A binder for this site on a bacterial DUF7736 domain-containing protein faces a mixed chemical problem. Aromatic side chains lie among polar and charged groups on a surface of helices and loops, and a partner must cover the rings without leaving their polar neighbours buried and unpaired.

The target sequence is: MTKNEGAIISAYTGKLIGNFDDFHAYAEKKIGRPILTFEFSREKIWKELKEKTESDFLKVVRNLQ

The starting design is an 89-residue helical minibinder: SMTIQEILDEIQKTIDRQMAVYLSIKAKAKSGEKKYSKKQIAEAKEAAKQIGTLAFAKVFAKEEGDKKQLEIVLGKLQQQLQILINLNN

In silico complex, binder last:
């Protein structure tokens, strides 16, 4: 599993796979702004991440077949 | 003993306090009100990073209904809060 695949799965599922720094950078890229780490305690950021990362997540799942 | 919902509420309260203290440290460093060494800045950033990973653990433990894991997360968050408070003083 690549670092990018781990970050994608983490953002979509809410389970940290790989390191936090890679997840954090991916999340900021997908949301399009800096994200304070404290925001990950709030449901709002997770709803947005799920929406914006779903396409990437489905590609990861298909490639694991 | 605390209920799962009471622990979740306390976790969120602790994280909110950590955010306020961290932003205070950043403001003091920027204004020059307090001079922080490179080591102290790294400590604050590491504490903030640990809060991010603990937020993940909180979400997972909440979904599993795992009260003991939520209590562990709260304790670790309180330890990180104390690190930030000490740096902010």
């Amino acid at each position: 599993m690549t670092k990018n695949e781990g970050a994608i799965i983490s953002a979509y599922t809410g389970k940290l796979i790989g390191n936090f720094d890679d997840f954090h950078a991916y999340a900021e890229k997908k949301i399009g702004r800096p994200i304070l780490t404290f925001e990950f305690s709030r449901e709002k950021i997770w709803k947005e991440l799920k929406e914006k990362t779903e396409s990437d997540f489905l590609k990861v799942v298909r490639n694991l077949q | 003993s605390m209920t799962i919902q009471e622990i979740l509420d306390e976790i969120q309260k602790t994280i909110d306090r950590q955010m306020a203290v961290y932003l205070s440290i950043k403001a003091k460093a920027k204004s020059g009100e307090k001079k922080y060494s490179k080591k102290q800045i790294a400590e604050a950033k590491e504490a903030a990073k640990q809060i991010g990973t603990l937020a993940f653990a909180k979400v997972f433990a909440k979904e599993e209904g795992d009260k003991k894991q939520l209590e562990i997360v709260l304790g670790k968050l309180q330890q990180q809060l104390q690190i930030l408070i000490n740096l902010n003083n």

All structures and binding changes described here are computed predictions, not laboratory measurements. Each candidate is made from the best design so far, called the parent sequence, and is compared with it.

## Candidate 1: positions 18 and 56

Gln18Met with Phe56Met leaves predicted binding essentially unchanged. In binder helix 1, Gln18 only grazes target Phe38, and methionine there makes no lasting contact. In helix 2, Phe56 lies against target Ser10, Gly14, Lys15, Leu16, Phe20, Phe23 and Trp46. Met56 keeps all of these except Ser10 and Lys15, suggesting that a flexible nonpolar chain can cover this largely hydrophobic patch much as a ring does. Neither substitution is kept.

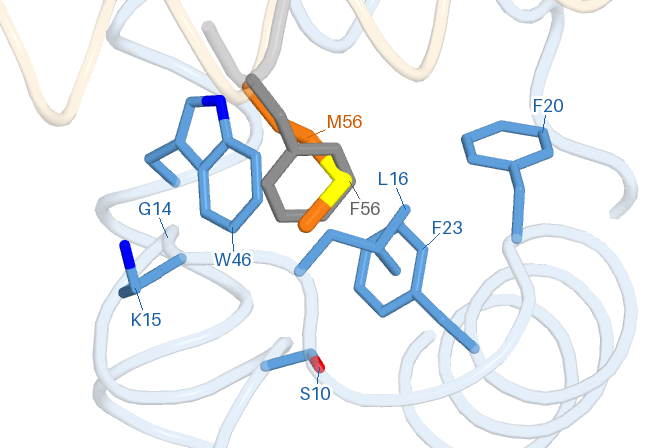
Phe56Met is shown with the old side chain in gray, the new one in orange and target residues, including Leu16, Phe20, Phe23 and Trp46, in blue. These views use one predicted model apiece and draw its polar contacts as dashes; the text goes by what most predictions agree on, which may be fewer bonds.

## Candidate 2: positions 12 and 56

Pairing Gln12Glu with Phe56Met is predicted to weaken binding. In the parent sequence, Gln12 of helix 1 hydrogen-bonds to target Ser41 and rests against target Arg42. The candidate cannot be placed reliably on the target, so its contacts are unknown. Because Met56 is tolerated in candidate 1, suspicion falls on the glutamate, although this pair does not isolate it.

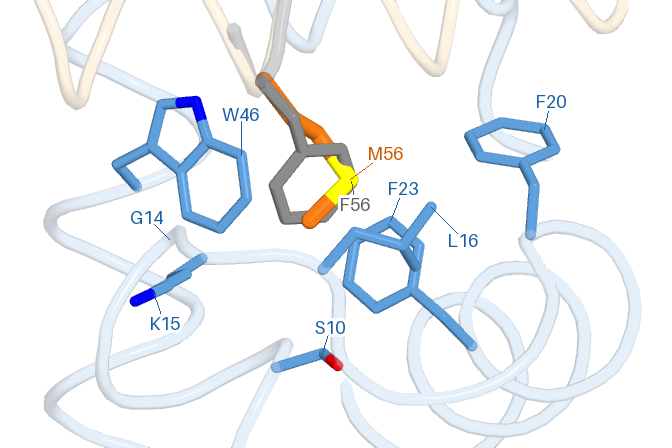
Phe56Met is shown among target residues including Leu16, Phe20, Phe23 and Trp46.

## Candidate 3: positions 16 and 56

The candidate carrying Asp16Lys and Phe56Met scores below the parent sequence. Asp16, in binder helix 1, forms a salt bridge with Arg42 in a target loop. Lysine would turn that attraction into a meeting of positive charges. This is a plausible cause, but two residues change and no dependable bound structure emerges.

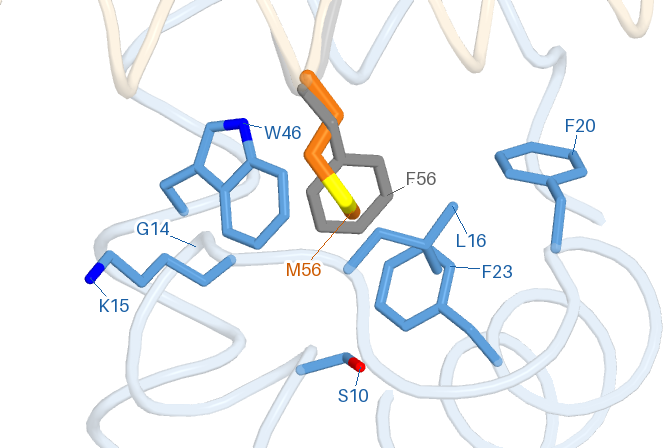
Phe56Met is overlaid on the parent's pose beside target residues including Phe20, Phe23 and Trp46.

## Candidate 4: positions 12 and 53

With Gln12Ile and Thr53Lys, the modelled interface deteriorates. Isoleucine cannot reproduce the side-chain hydrogen bond from Gln12 to target Ser41. Thr53 in helix 2 touches target Leu16 and Phe20, nonpolar neighbours that offer little to a lysine's charge. Either substitution could be responsible, and the new arrangement is too uncertain to distinguish them.

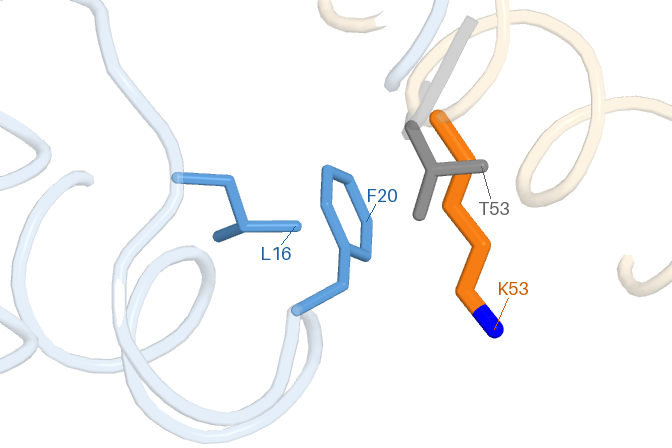
Thr53Lys is shown with target Leu16 and Phe20.

## Candidate 5: position 16

Asp16Leu alone is expected to give a weaker binder. Leucine branches as aspartate does but has no charge with which to pair with target Arg42. Although the new contacts are unresolved, this result and candidate 3 both fit a useful role for the salt bridge.

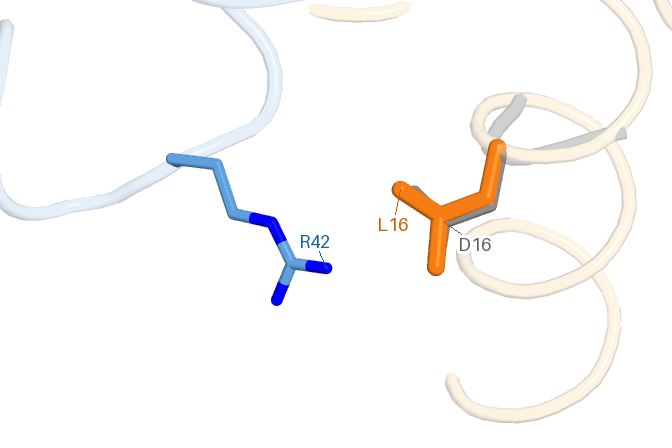
Asp16Leu is overlaid on the parent's pose next to target Arg42.

## Candidate 6: position 48

The Ala48Leu substitution is predicted to weaken binding. Ala48 in helix 2 makes a backbone hydrogen bond to target Thr37, so the chains approach closely here. Leucine has the same backbone groups, which points to its bulk as the likely difficulty, though there is no reliable complex in which to confirm crowding.

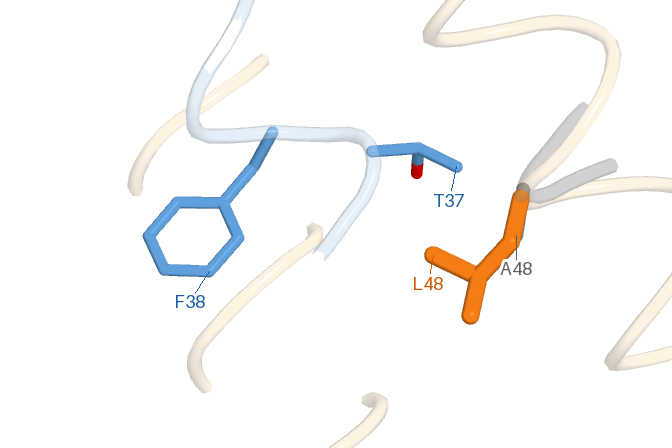
Ala48Leu is shown with target Thr37 and Phe38.

## Candidate 7: position 12

On its own, Gln12Glu scores below the parent sequence. The glutamine amide, which contacts target Ser41 and Arg42, can both donate and accept hydrogen bonds, whereas glutamate only accepts and is costlier to remove from water. The binder's placement becomes uncertain, so this explanation is tentative. A nearby arginine evidently does not guarantee that an acid will help.

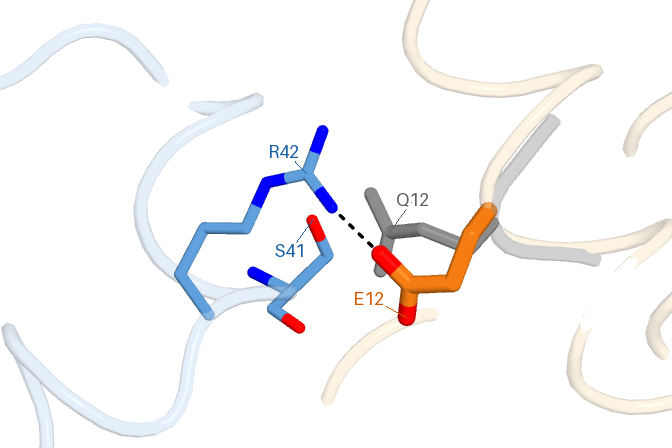
Gln12Glu is shown with target Ser41 and Arg42.

## Candidate 8: positions 56 and 59

Together, Phe56Met and Val59Lys are predicted to strengthen binding greatly. Val59 in helix 2 scarcely reaches target Trp46, whereas Lys59 lies against target Gly14 and Trp46 and forms a salt bridge with target Glu43. Lysine suits this setting because its hydrocarbon stem can cover a ring while its charged tip meets an acid.

Met56 covers target Gly14, Leu16, Phe20, Phe23 and Trp46, as it does without net gain in candidate 1. The new lysine contacts are therefore a plausible explanation, although Val59Lys is not tested alone. Both substitutions enter the parent sequence.

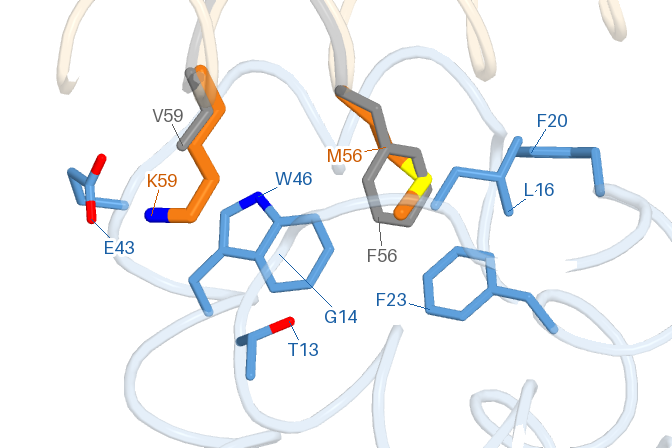
Phe56Met and Val59Lys are shown with target residues including Gly14, Phe20, Glu43 and Trp46.

## Candidate 9: positions 59 and 60

The modelled interface deteriorates sharply with Lys59Glu and Phe60Leu. Glutamate at binder position 59 would remove the salt bridge to target Glu43 and bring two acids together. Leucine also replaces the helix 2 ring that rests on target Lys15. Charge reversal is the more obvious liability, but the effects are not separated and the candidate has no trustworthy bound position.

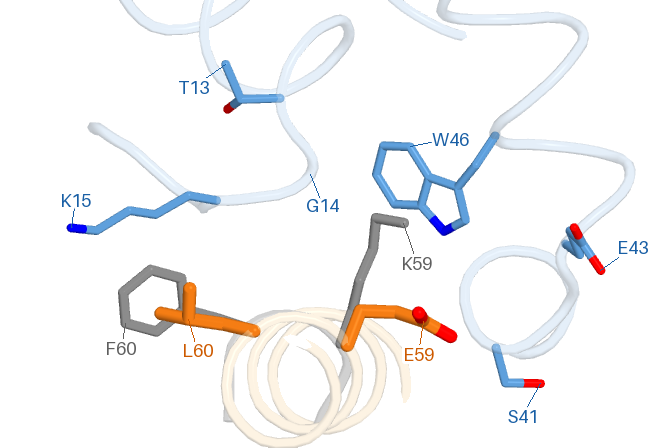
Lys59Glu and Phe60Leu are shown with target residues including Lys15, Glu43 and Trp46.

## Candidate 10: position 56

The Met56Gln candidate is expected to be a far weaker binder. Glutamine is about as long as methionine, but it would bring a polar amide against target Leu16, Phe20, Phe23 and Trp46. Its actual contacts are undetermined. Since both phenylalanine and methionine are accommodated, nonpolar character appears to matter more here than exact shape.

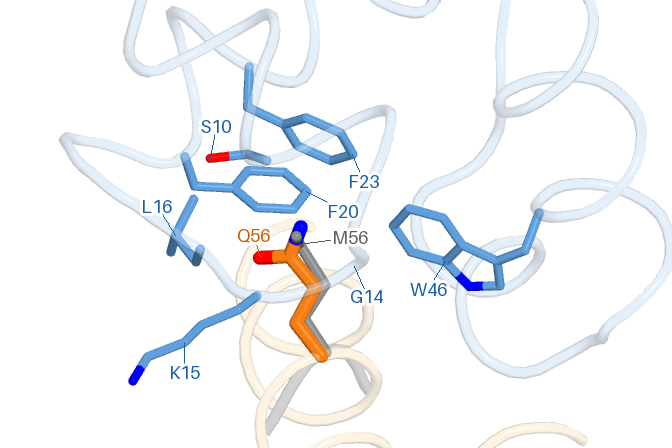
Met56Gln is overlaid on the parent's pose among target residues including Leu16, Phe20, Phe23 and Trp46.

## Candidate 11: positions 12 and 19

Gln12Glu combined with Met19Gln scores far below the parent sequence. Glu12 loses the hydrogen bond to target Ser41 and only brushes that residue and Arg42. Gln19 in helix 1 still lies on target Phe38, but offers the ring a polar group in place of methionine's nonpolar one. Both changes may contribute, and the contacts that binder Thr53 gains with target Leu16 and Phe20 do not compensate.

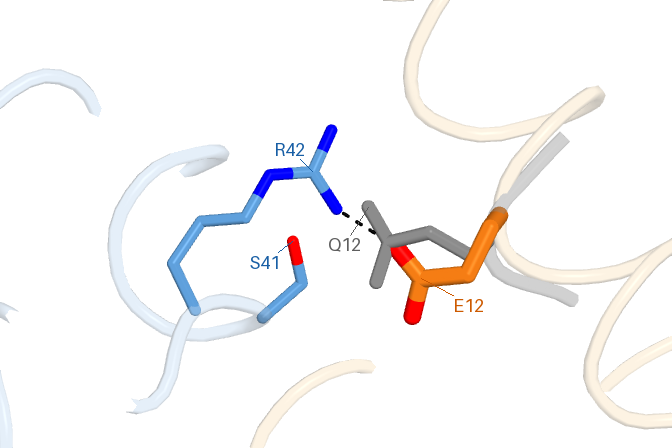
Gln12Glu is shown beside target Ser41 and Arg42.

## Candidate 12: position 51

Ile51His is predicted to weaken binding severely. Ile51 in helix 2 is one of several binder side chains gathered around target Phe38. Histidine is flatter and more polar, and probably fits this hydrophobic cluster poorly, although the candidate yields no well-defined complex to inspect.

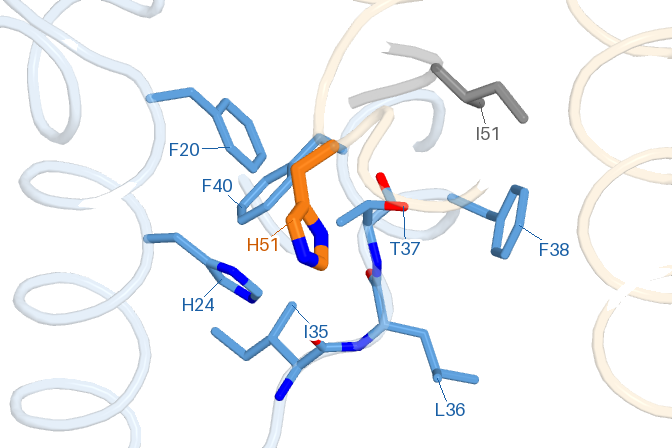
Ile51His is overlaid on the parent's pose near target residues including Thr37, Phe38 and Phe40.

## Candidate 13: position 18

With Gln18Gly, the modelled interface improves. In the current parent sequence, Gln18 rests against target Phe38. Glycine hardly touches that ring, while binder Ala48 gains a contact with it. Removing the side chain may let Phe38 settle closer to helix 2, but the contacts explain the gain only partly, and glycine usually destabilizes a helix. The substitution is carried forward.

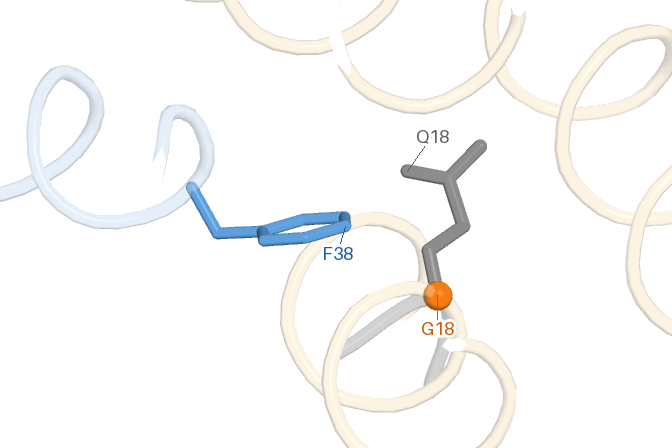
Gln18Gly is shown with target Phe38.

## Candidate 14: positions 15 and 60

The candidate bearing Ile15Asn and Phe60Val is expected to be a stronger binder. Asn15 in helix 1 preserves the isoleucine's contacts with target Phe38 and Ser41, and adds hydrogen bonds to Ser41 and the Phe38 backbone. Val60 touches target Lys15 as phenylalanine does. The added hydrogen bonds offer a reasonable explanation, though neither substitution is isolated. Both join the parent sequence.

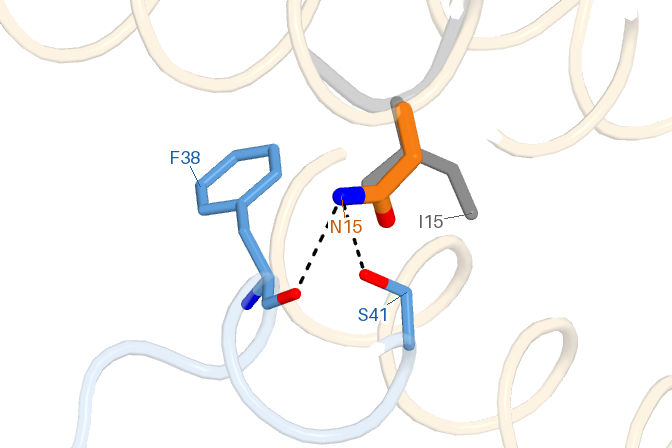
Ile15Asn is shown with target Phe38 and Ser41.

## Candidate 15: positions 48 and 56

Introducing Ala48His and Met56Asp is predicted to weaken binding greatly. Histidine adds bulk where Ala48 meets target Thr37 and Phe38, and aspartate would put a charge into the aromatic patch covered by Met56. The new contacts cannot be assigned, but both concerns agree with the single substitutions in candidates 6 and 10.

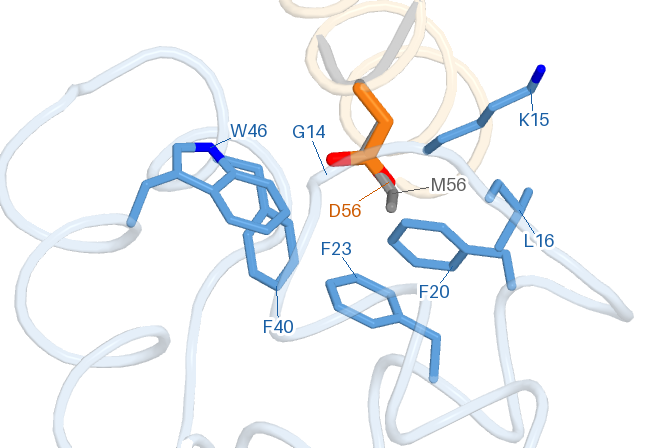
Met56Asp is overlaid on the parent's pose among target residues including Phe20, Phe23, Phe40 and Trp46.

## Candidate 16: positions 12 and 53

Gln12Glu with Thr53Ala scores about level with the parent sequence. Glu12 gives up the glutamine's contacts with target Ser41 and Arg42. Ala53 sits against target Phe20, whereas threonine now only skims Leu16 and Phe20. The hydrogen bond from binder Asn15 to target Ser41 and the salt bridge from binder Lys59 to target Glu43 also disappear. The contacts do not explain why these losses carry no clear penalty, and the parent sequence is retained.

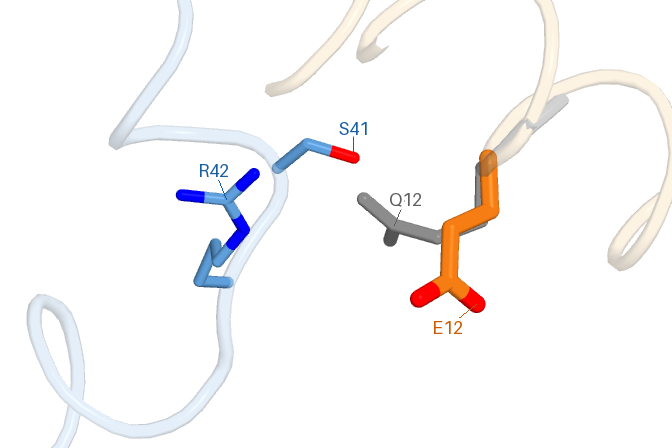
Gln12Glu is shown next to target Ser41 and Arg42.

## Candidate 17: positions 12 and 78

Predicted binding holds roughly steady with Gln12Glu and Gln78Lys. Position 78 in helix 3 makes no persistent target contact with either side chain. Glu12 again disengages, and the same Asn15 hydrogen bond and Lys59 salt bridge are lost, while binder Lys58 gains a hydrogen bond to target Ser41. This parent sequence may depend less on Gln12 than its predecessors do. Neither substitution is adopted.

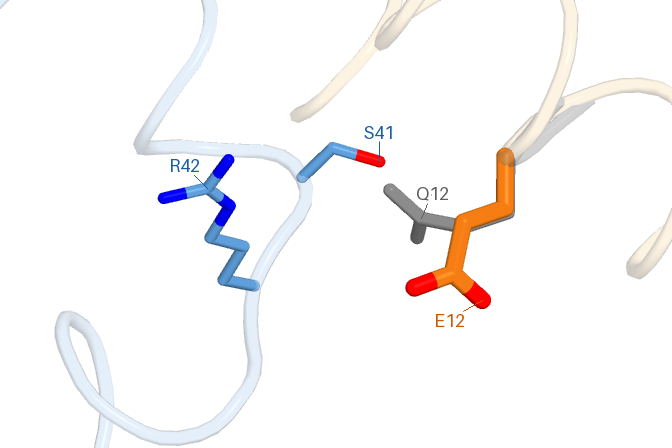
Gln12Glu is shown alongside target Ser41 and Arg42.

## The resulting interface

The best design overall is candidate 14, which carries Ile15Asn, Gln18Gly, Phe56Met, Val59Lys and Phe60Val and is expected to be a far stronger binder than the starting design.

Its sequence is: SMTIQEILDEIQKTNDRGMAVYLSIKAKAKSGEKKYSKKQIAEAKEAAKQIGTLAMAKKVAKEEGDKKQLEIVLGKLQQQLQILINLNN

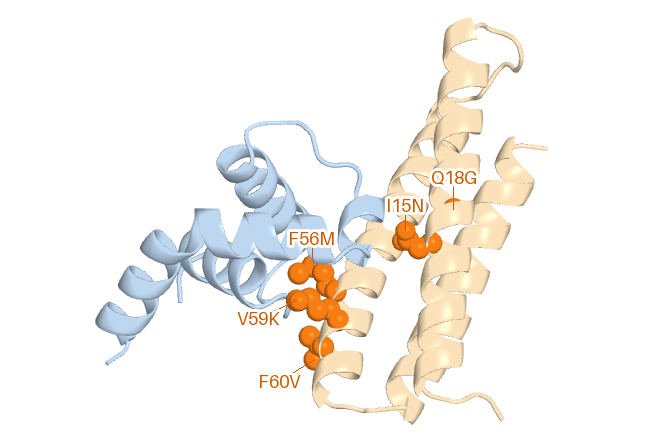
The final complex is shown with the target in pale blue, the binder in pale orange and the side chains that differ from the start as orange spheres.

The predictions favor nonpolar cover for two aromatic regions of the target. The patch formed by Leu16, Phe20, Phe23 and Trp46 takes methionine or phenylalanine at binder position 56. Target Phe38 is surrounded by binder Met19, Tyr22, Ala48, Ile51 and Leu84, with binder Ala55 against neighbouring target Phe40 and Ser41. Small residues are preferred at the edge of this cluster, namely alanine at position 48 and glycine at position 18.

Around these regions, the favored design matches polar groups to specific partners. Binder Asp16, Lys49 and Lys59 pair with target Arg42, Asp21 and Glu43, respectively, although position 49 is never varied. Binder Gln12, Asn15 and Lys58 supply hydrogen bonds around target Ser41, and valine suffices at position 60.

The predictions argue against polar or charged residues at binder position 56, histidine at 51, bulk at 48 and loss of the acid at 16. On the evidence of paired substitutions only, an acid at 59 and a polar residue at 19 also look unfavorable. Glutamate at 12 is tolerated at best, so the neutral amide remains the safer choice there.